# Substitutions in a minibinder against a Lactobacillaceae reductase

A surface that mixes hydrophobic side chains with amides, carboxylates and backbone groups poses a chemical problem: a binder must cover the nonpolar parts without depriving the polar ones of hydrogen-bond partners. Here that surface spans strands, loops and a helical stretch of a reductase from Lactobacillaceae. All structures are computed rather than measured, so every effect on binding is a prediction.

Target sequence: MLYKYKKDYEKIVMGFLSYLTDFKNIRNLKDEMKLYNQTDEYQIFLYRPEPDQDFVGIVGIQMTEQFVMLRYISLAPNYRDQQNEFNLLADLAHAFPNDEVLATPEYARLLSDFTRQNHG

Starting binder: MSELVEIVIRLAKFLKSIFPNDVVSNLIDEIKDELEKEDSDGGLTPDEVEEIVKDFVDEYKKENPDDEEVKELLEKFLSIVKQLLEQYDNN

Computed backbone of the complex, before any changes:
């Protein structure tokens, strides 16, 4: 289940972002948080498998009315597997049913594998 | 204009905001103009659209062999266009 970022979740989101190489640098991390406050074009969501669980990850996107660009996924260590990534992607696709979900090159293979998993 | 070309043109506009580079942005505009021209009767296939985009990218790379930054951005652009075309073709 995906939950839109709110200020109350800032520390949680920063924690998950810090798992990503680019955001181990505190200046980059602070600049990223500003991005989510400036425009609806950049959005970040918190992820948990069930409503009664703690958040286990985040997904960052850039979007227009028709396209969702997957920028990054960060999951807690115990949730870093393909099934949890696919479950997150399924929730993302459900949240944007009228948009084409695309990925930056770093995530293109994951998105392709997800699409083939659902092709059946 | 065909639904396929309309979607690709909207994607190209979005990718201009992702790739903040004047050379890449100008090439994207040229590609949009060519797609609109070639799709006058609504007959372009996904493979033909991909070929048009690839031809523009390849021509730039041939004419500008030392511009590694722009060539890398153009390869990213082409990769994303291919993702869209693959999704369209599989529907």
């Amino acid at each position: 289940m995906l939950y839109k970022y709110k200020k109350d979740y800032e520390k949680i989101v920063m924690g998950f972002l810090s798992y990503l190489t680019d955001f181990k640098n505190i200046r980059n991390l602070k600049d990223e948080m500003k991005l989510y406050n400036q425009t609806d074009e950049y959005q970040i969501f918190l992820y948990r498998p069930e409503p009664d669980q703690d958040f286990v990850g985040i997904v960052g996107i850039q979007m227009t009315e028709q396209f969702v660009m997957l920028r990054y996924i960060s999951l807690a260590p115990n949730y870093r597997d393909q099934q949890n990534e696919f479950n997150l992607l399924a929730d993302l696709a459900h949240a944007f049913p009228n948009d084409e979900v695309l990925a930056t090159p770093e995530y293109a293979r994951l998105l392709s594998d997800f699409t083939r998993q659902n092709h059946g | 204009m065909s639904e396929l070309v309309e979607i690709v043109i909207r994607l190209a506009k979005f990718l201009k905001s992702i790739f903040p580079n004047d050379v890449v942005s100008n090439l994207i505009d040229e590609i949009k103009d060519e797609l609109e021209k070639e799709d006058s009767d609504g007959g372009l296939t996904p493979d033909e659209v991909e070929e048009i985009v690839k031809d523009f990218v390849d021509e730039y790379k041939k004419e500008n062999p030392d511009d590694e930054e722009v060539k890398e951005l153009l390869e990213k652009f082409l990769s994303i266009v291919k993702q869209l075309l693959e999704q369209y073709d599989n529907n």

The 91-residue binder meets the site with helices 1 and 4. Each trial modifies the current lead, the best design up to that point, and is compared with it. Target residues are marked as such; all others belong to the binder.

## R10Y

R10Y, in helix 1, is expected to hurt greatly. R10 hydrogen-bonds to target Q66 and lies against target Q66 and F67. Tyrosine replaces that flexible, charged chain with a rigid ring, but the variant cannot be placed reliably on the target, so the cause is uncertain. The starting design remains the current lead.

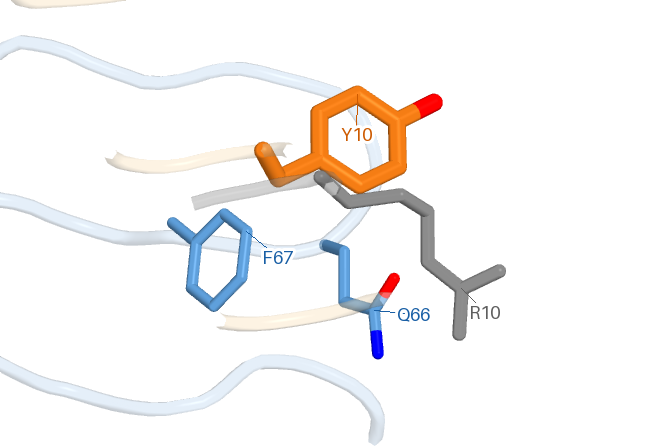
R10Y beside target Q66 and F67, overlaid on the earlier pose, with the old side chain gray, the new one orange and target residues blue. The close-ups each come from a single predicted structure, whose polar contacts are dashed; the text counts only contacts that most of the models share.

## I7K and N91R

With I7K and N91R, the modelled interaction gets stronger. Position 7 in helix 1 exchanges a hydrophobic contact with target F67 for a salt bridge to target E100. Loop position 91 has no persistent contact before or after. Charge pairing is a plausible explanation, though neither substitution is tested alone. Both are carried forward.

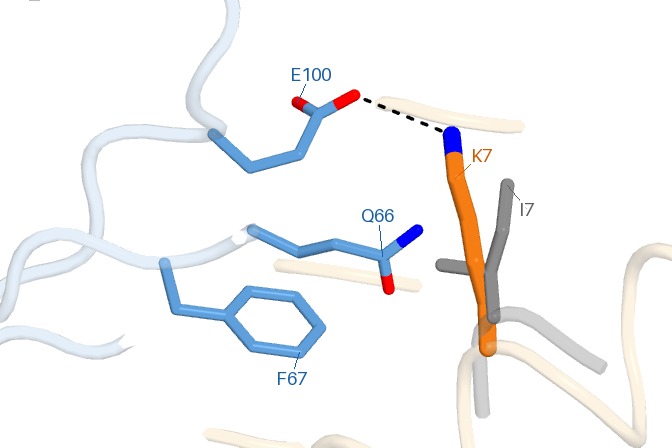
I7K with target Q66, F67 and E100.

## K76R and L84I

The predicted effect of K76R with L84I, both in helix 4, is strongly negative. In the current lead, K76 rests on target P105 and L84 on target F67. The variant preserves charge and hydrophobicity yet finds no dependable binding position, suggesting that shape matters at one or both sites. Neither is kept.

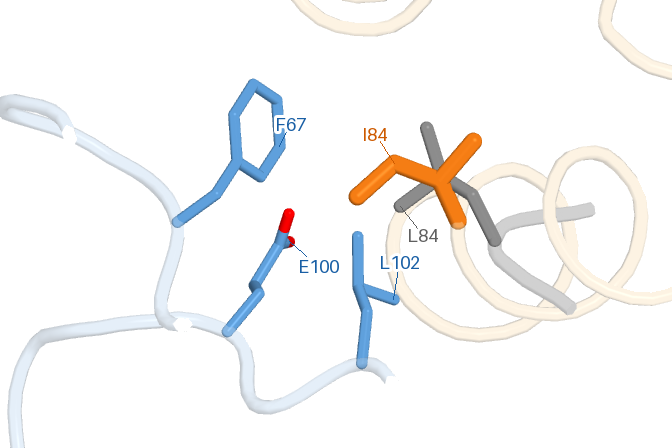
L84I with target F67, E100 and L102.

## R10I and Q87N

R10I with Q87N leaves the modelled interaction essentially unchanged. I10 still covers target Q66 and F67 but loses arginine's hydrogen bond. In helix 4, the shorter amide at 87 bonds to target E100 instead of the backbone of target V101. Both may be tolerated, or their effects may cancel. The current lead stands.

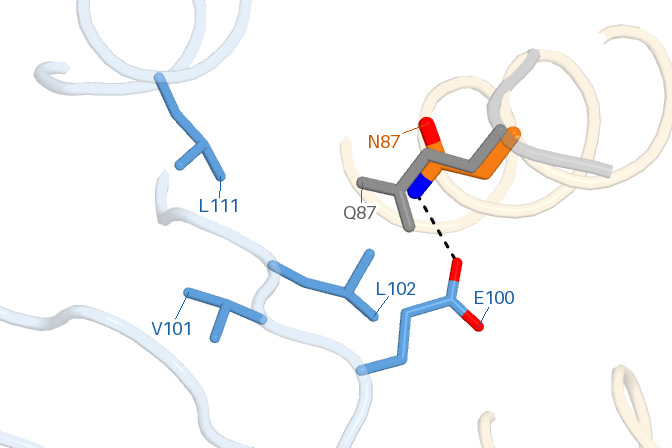
Q87N with target E100, V101, L102 and L111.

## R10Y and K76D

Together, R10Y and K76D are expected to help greatly, and both enter the current lead. The binder shifts, and Y10 gives up arginine's hydrogen bond to lie across target T64, E65, Q66 and F67. D76 retains the contact with target P105. K7 gains a hydrogen bond to the backbone of target Q66 and packing against target Q66 and E100. Meanwhile, F14 leaves target M63, and I18 leaves target Q62 and M69.

The broad ring appears to suit this target loop in the new orientation. Since R10Y alone fares poorly in the starting design, its value probably depends on K76D, the substitutions at 7 and 91, or some combination.

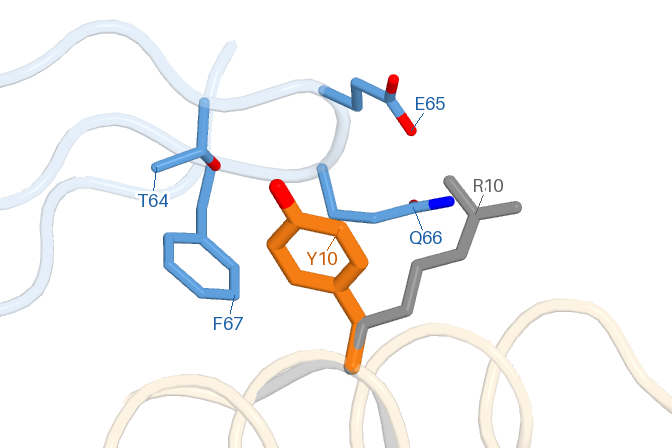
R10Y with target T64, E65, Q66 and F67, the old binder overlaid on the new pose.

## F19W and R91E

The modelled interaction gets much weaker with the loop substitutions F19W and R91E. In the current lead, F19 sits against target P105 and R91 now forms a salt bridge with target E100. W19 only grazes the proline, while E91 loses the bridge and may be repelled by the carboxylate. Q83 also loses its hydrogen bond to target T115, although I80 gains contact with target L102. Either substitution could be responsible, and both are dropped.

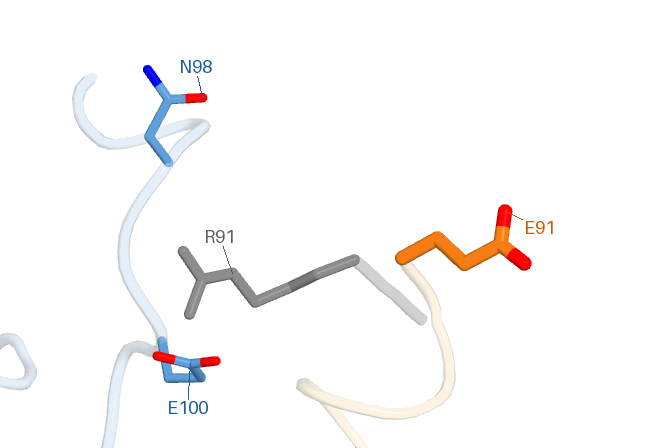
R91E with target N98 and E100.

## K7E and F14L

K7E and F14L, in helix 1, have a large negative predicted effect and are discarded. No reliable complex emerges. Glutamate would put a like charge near target E100, the salt-bridge partner of K7, and leucine would offer less surface than F14 to target Q62, T64 and M69. Their contributions cannot be separated.

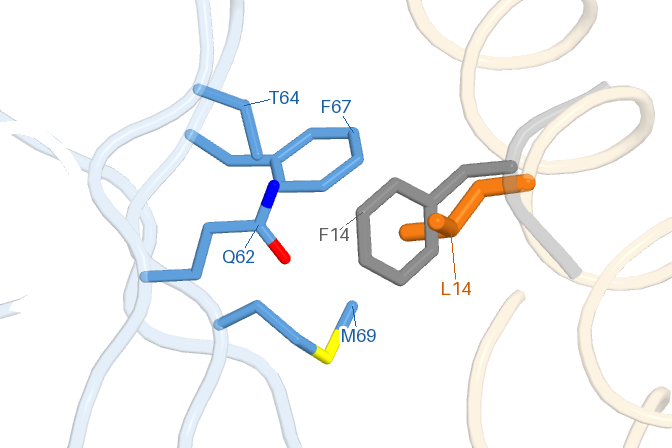
F14L overlaid on the earlier pose, with target Q62, T64, F67 and M69.

## S79A and E86R

Combining S79A and E86R in helix 4 is expected to hurt severely. S79 brushes target A108 and S112, whereas A79 brushes only the former. E86 lightly touches target T115 and H119, whereas R86 settles against the threonine. These modest differences do not explain so large a loss. The current lead is retained.

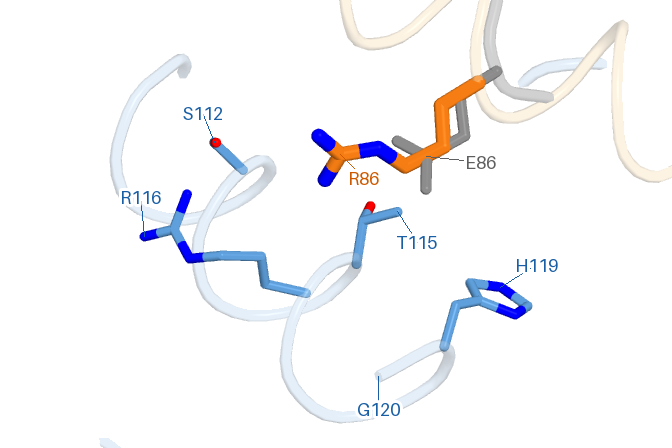
E86R with target S112, T115, R116, H119 and G120.

## I80L

I80L makes the modelled interaction far weaker and is not adopted. I80, in helix 4, fits against target P105 and A108, while the leucine variant has no well-defined placement. Because the two residues are isomers, the position of the branch probably matters here.

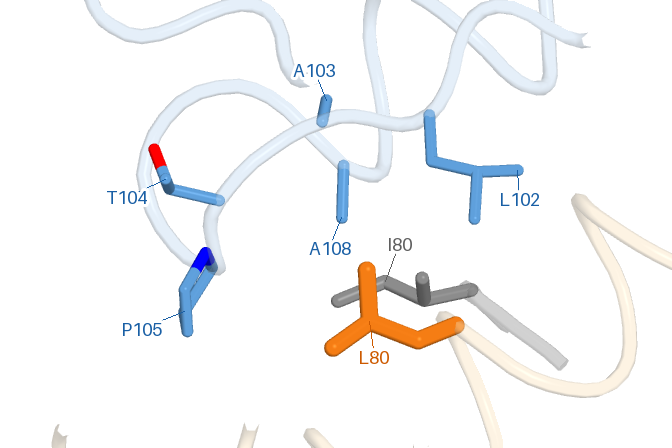
I80L with target L102, A103, T104, P105 and A108.

## F14N

For F14N, the predicted effect is strongly negative. The phenyl ring spans target Q62, T64 and M69, and without it the binder's position becomes uncertain. A small polar amide presumably cannot cover the same surface, particularly the methionine. F14 stays.

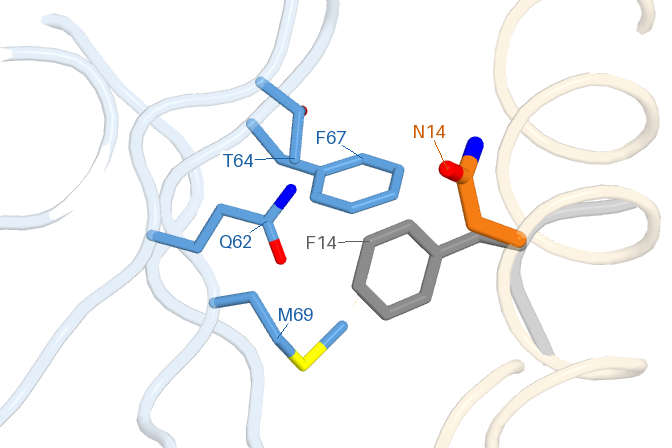
F14N overlaid on the earlier pose, with target Q62, T64, F67 and M69.

## Y88G

Y88G is expected to hurt greatly and is set aside. Y88 makes only glancing contact with target E100, too little to explain why the variant lacks a credible bound arrangement. Glycine may instead destabilize helix 4 or remove packing within the binder.

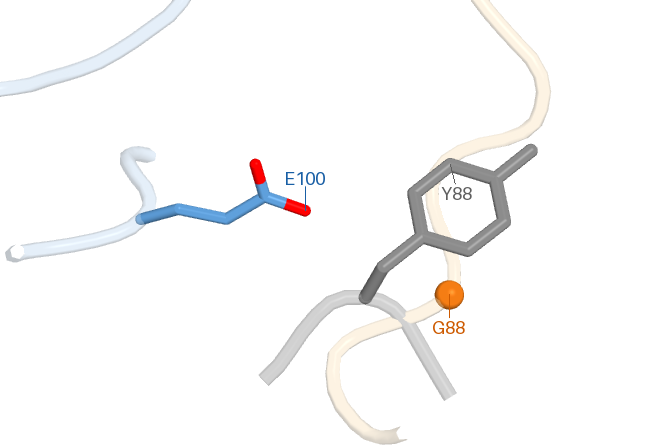
Y88G with target E100.

## L84R

With L84R, the modelled interaction gets much weaker. L84 now lies against target E100 and L102. Although arginine could in principle pair with the glutamate, no trustworthy complex results, perhaps because a long, charged chain fits poorly beside the target's leucine. L84 is retained.

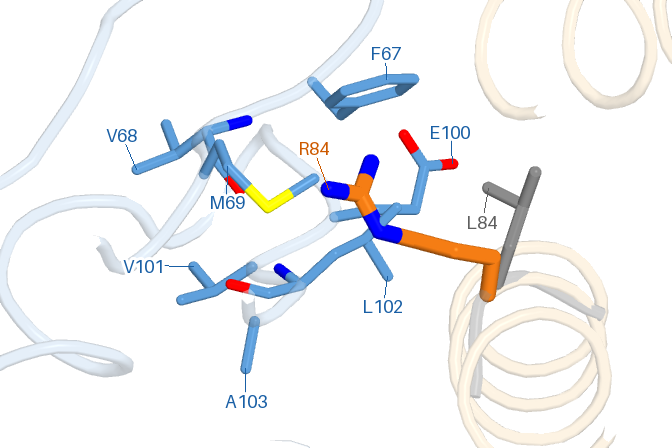
L84R overlaid on the earlier pose, with target F67, V68, M69, E100, V101, L102 and A103.

## F19R

F19R has a large negative predicted effect and is rejected. Arginine still meets target P105, as phenylalanine does, but Q83 loses its hydrogen bond to target T115. A charged group may suit the nonpolar proline ring poorly, though the contacts do not show how this would affect Q83.

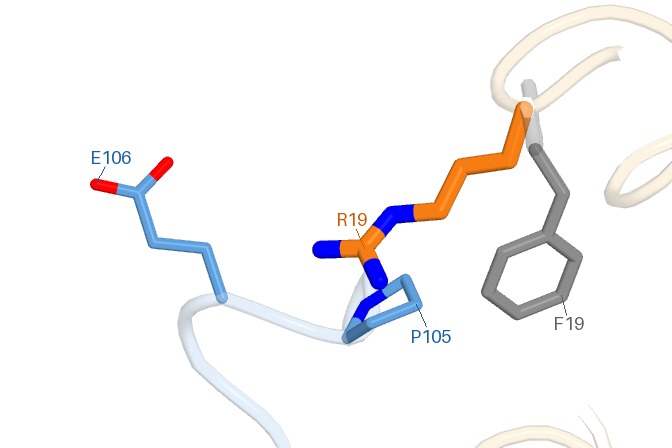
F19R with target P105 and E106.

## Y10K and F56I

Y10K with F56I is expected to hurt. Of the target loop covered by Y10, lysine reaches only target F67, while position 56 in helix 3 has no lasting target contact in either form. The binder shifts: I18 and I80 gain target M69, and I80 also gains target L102, but K7 loses its hydrogen bond to target Q66 and its packing against target Q66 and E100. Reduced loop coverage may outweigh the gains, although F56I could act through the fold. Neither is kept.

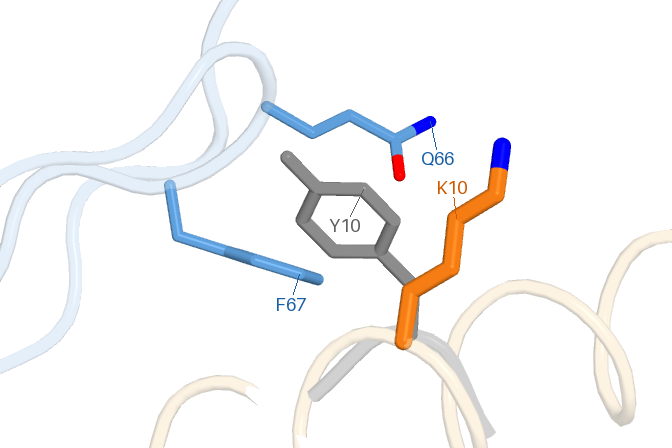
Y10K with target Q66 and F67, the old binder overlaid on the new pose.

## L84K and E86Y

The modelled interaction becomes far weaker with L84K and E86Y, so the current lead stands. L84 contacts target E100 and L102, and E86 skims target T115 and H119, but the variant cannot be positioned with confidence. The parallel with L84R suggests that positive charge is unwelcome at 84, though E86Y may contribute.

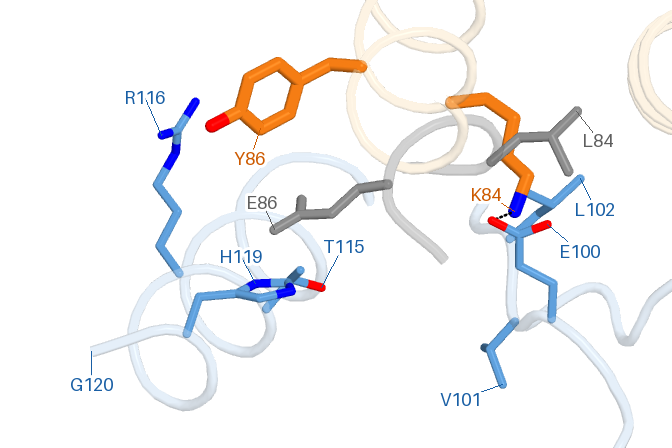
L84K and E86Y with target E100, V101, L102, T115, R116, H119 and G120.

## F14Y

The predicted effect of F14Y is positive, and it joins the current lead. Tyrosine preserves the ring's contacts with target Q62, T64 and M69 and adds a hydrogen bond to target Q62. Polarity thus appears useful here when added to an aromatic ring, which asparagine lacks.

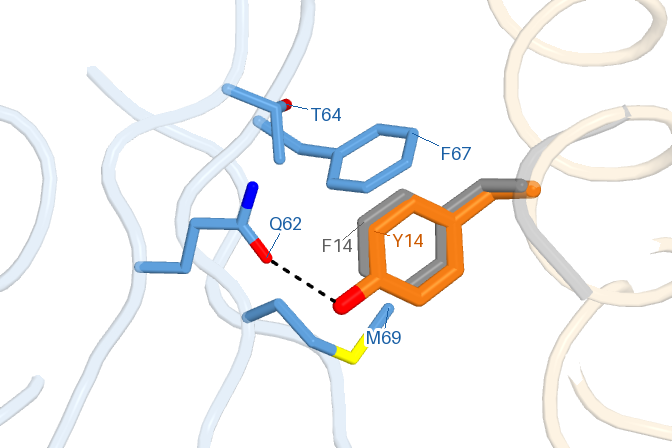
F14Y with target Q62, T64, F67 and M69.

## F19M and E72D

F19M and E72D together are expected to help, and both are carried forward. M19 keeps the contact with target P105, while position 72 in helix 4 makes no consistent target contact with either acid. Flexible, nonpolar methionine may fit the proline better, but the unchanged contacts do not establish the cause.

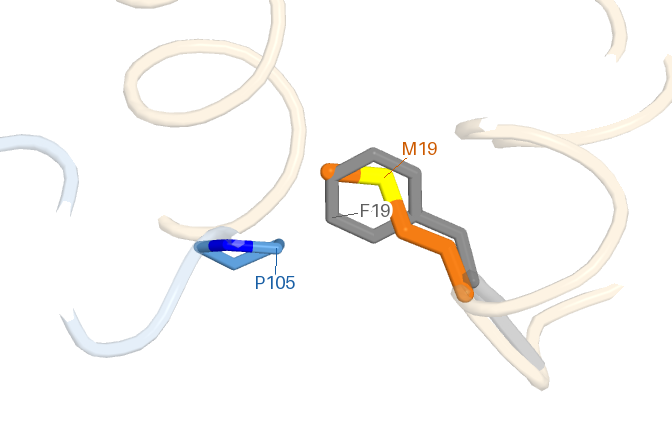
F19M with target P105.

## I80V and Q83V

I80V with Q83V, in helix 4, makes the modelled interaction much weaker. V80 still meets target P105 and A108, with one carbon fewer. V83 keeps target L111 and adds target L102 and S112, but cannot reproduce glutamine's hydrogen bond to target T115. K7 also loses packing against target Q66. The missing bond, a looser fit at 80, or both may account for the result. The pair is dropped.

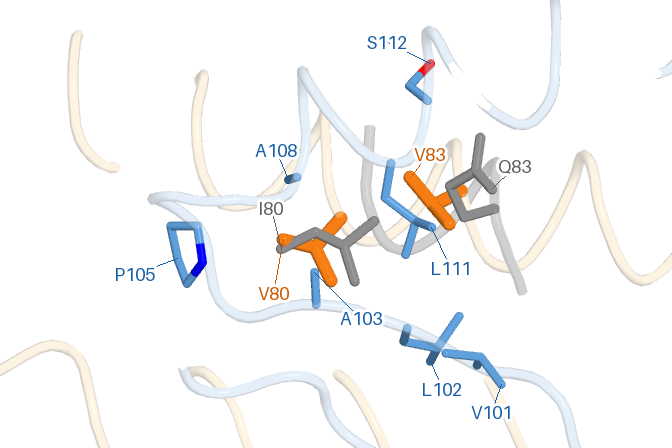
I80V and Q83V with target V101, L102, A103, P105, A108, L111 and S112.

## The final design and the preferences of the site

The best design overall carries I7K, R10Y, F14Y, F19M, E72D, K76D and N91R. Its interface is confidently predicted, and its modelled interaction is far stronger than that of the starting binder.

Final binder: MSELVEKVIYLAKYLKSIMPNDVVSNLIDEIKDELEKEDSDGGLTPDEVEEIVKDFVDEYKKENPDDEEVKDLLEDFLSIVKQLLEQYDNR

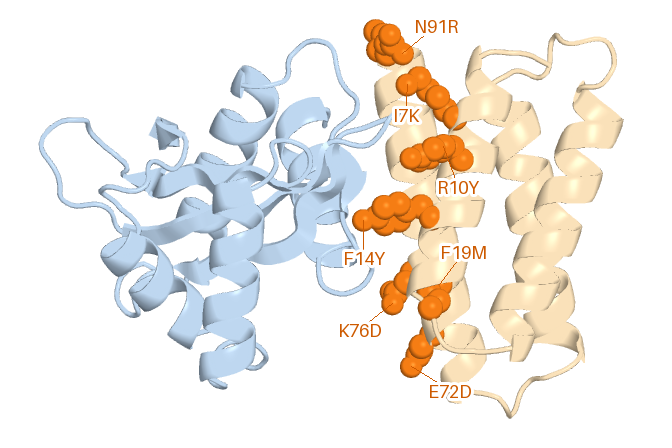
The final complex, with the target pale blue, the binder pale orange and side chains that differ from the start as orange spheres.

On helix 1, the predictions favor aromatic coverage supported by polar bonds. Y10 spans the target loop from T64 to F67, L11 contacts target F67 and L102, and Y14 covers target T64 and M69 while bonding to target Q62. They also favor positive residues at 7 and 91, both paired with target E100. Target P105 is surrounded by a nonpolar residue at 19, aspartate at 76 and isoleucine at 80. Further along helix 4, the favored design keeps leucine at 84 against target L102, with amides at 83 and 87 bonding to target T115 and the backbone of target V101, respectively.

The predictions disfavor losing the ring at 14, leucine at 80, positive charge at 19 or 84, and glycine at 88. Acids at 7 or 91, valines at 80 and 83, and alanine at 79 with arginine at 86 also look unfavorable, although that evidence comes only from paired substitutions. Tyrosine at 10 is favored only alongside other substitutions, so it is best judged together with the orientation the whole binder adopts.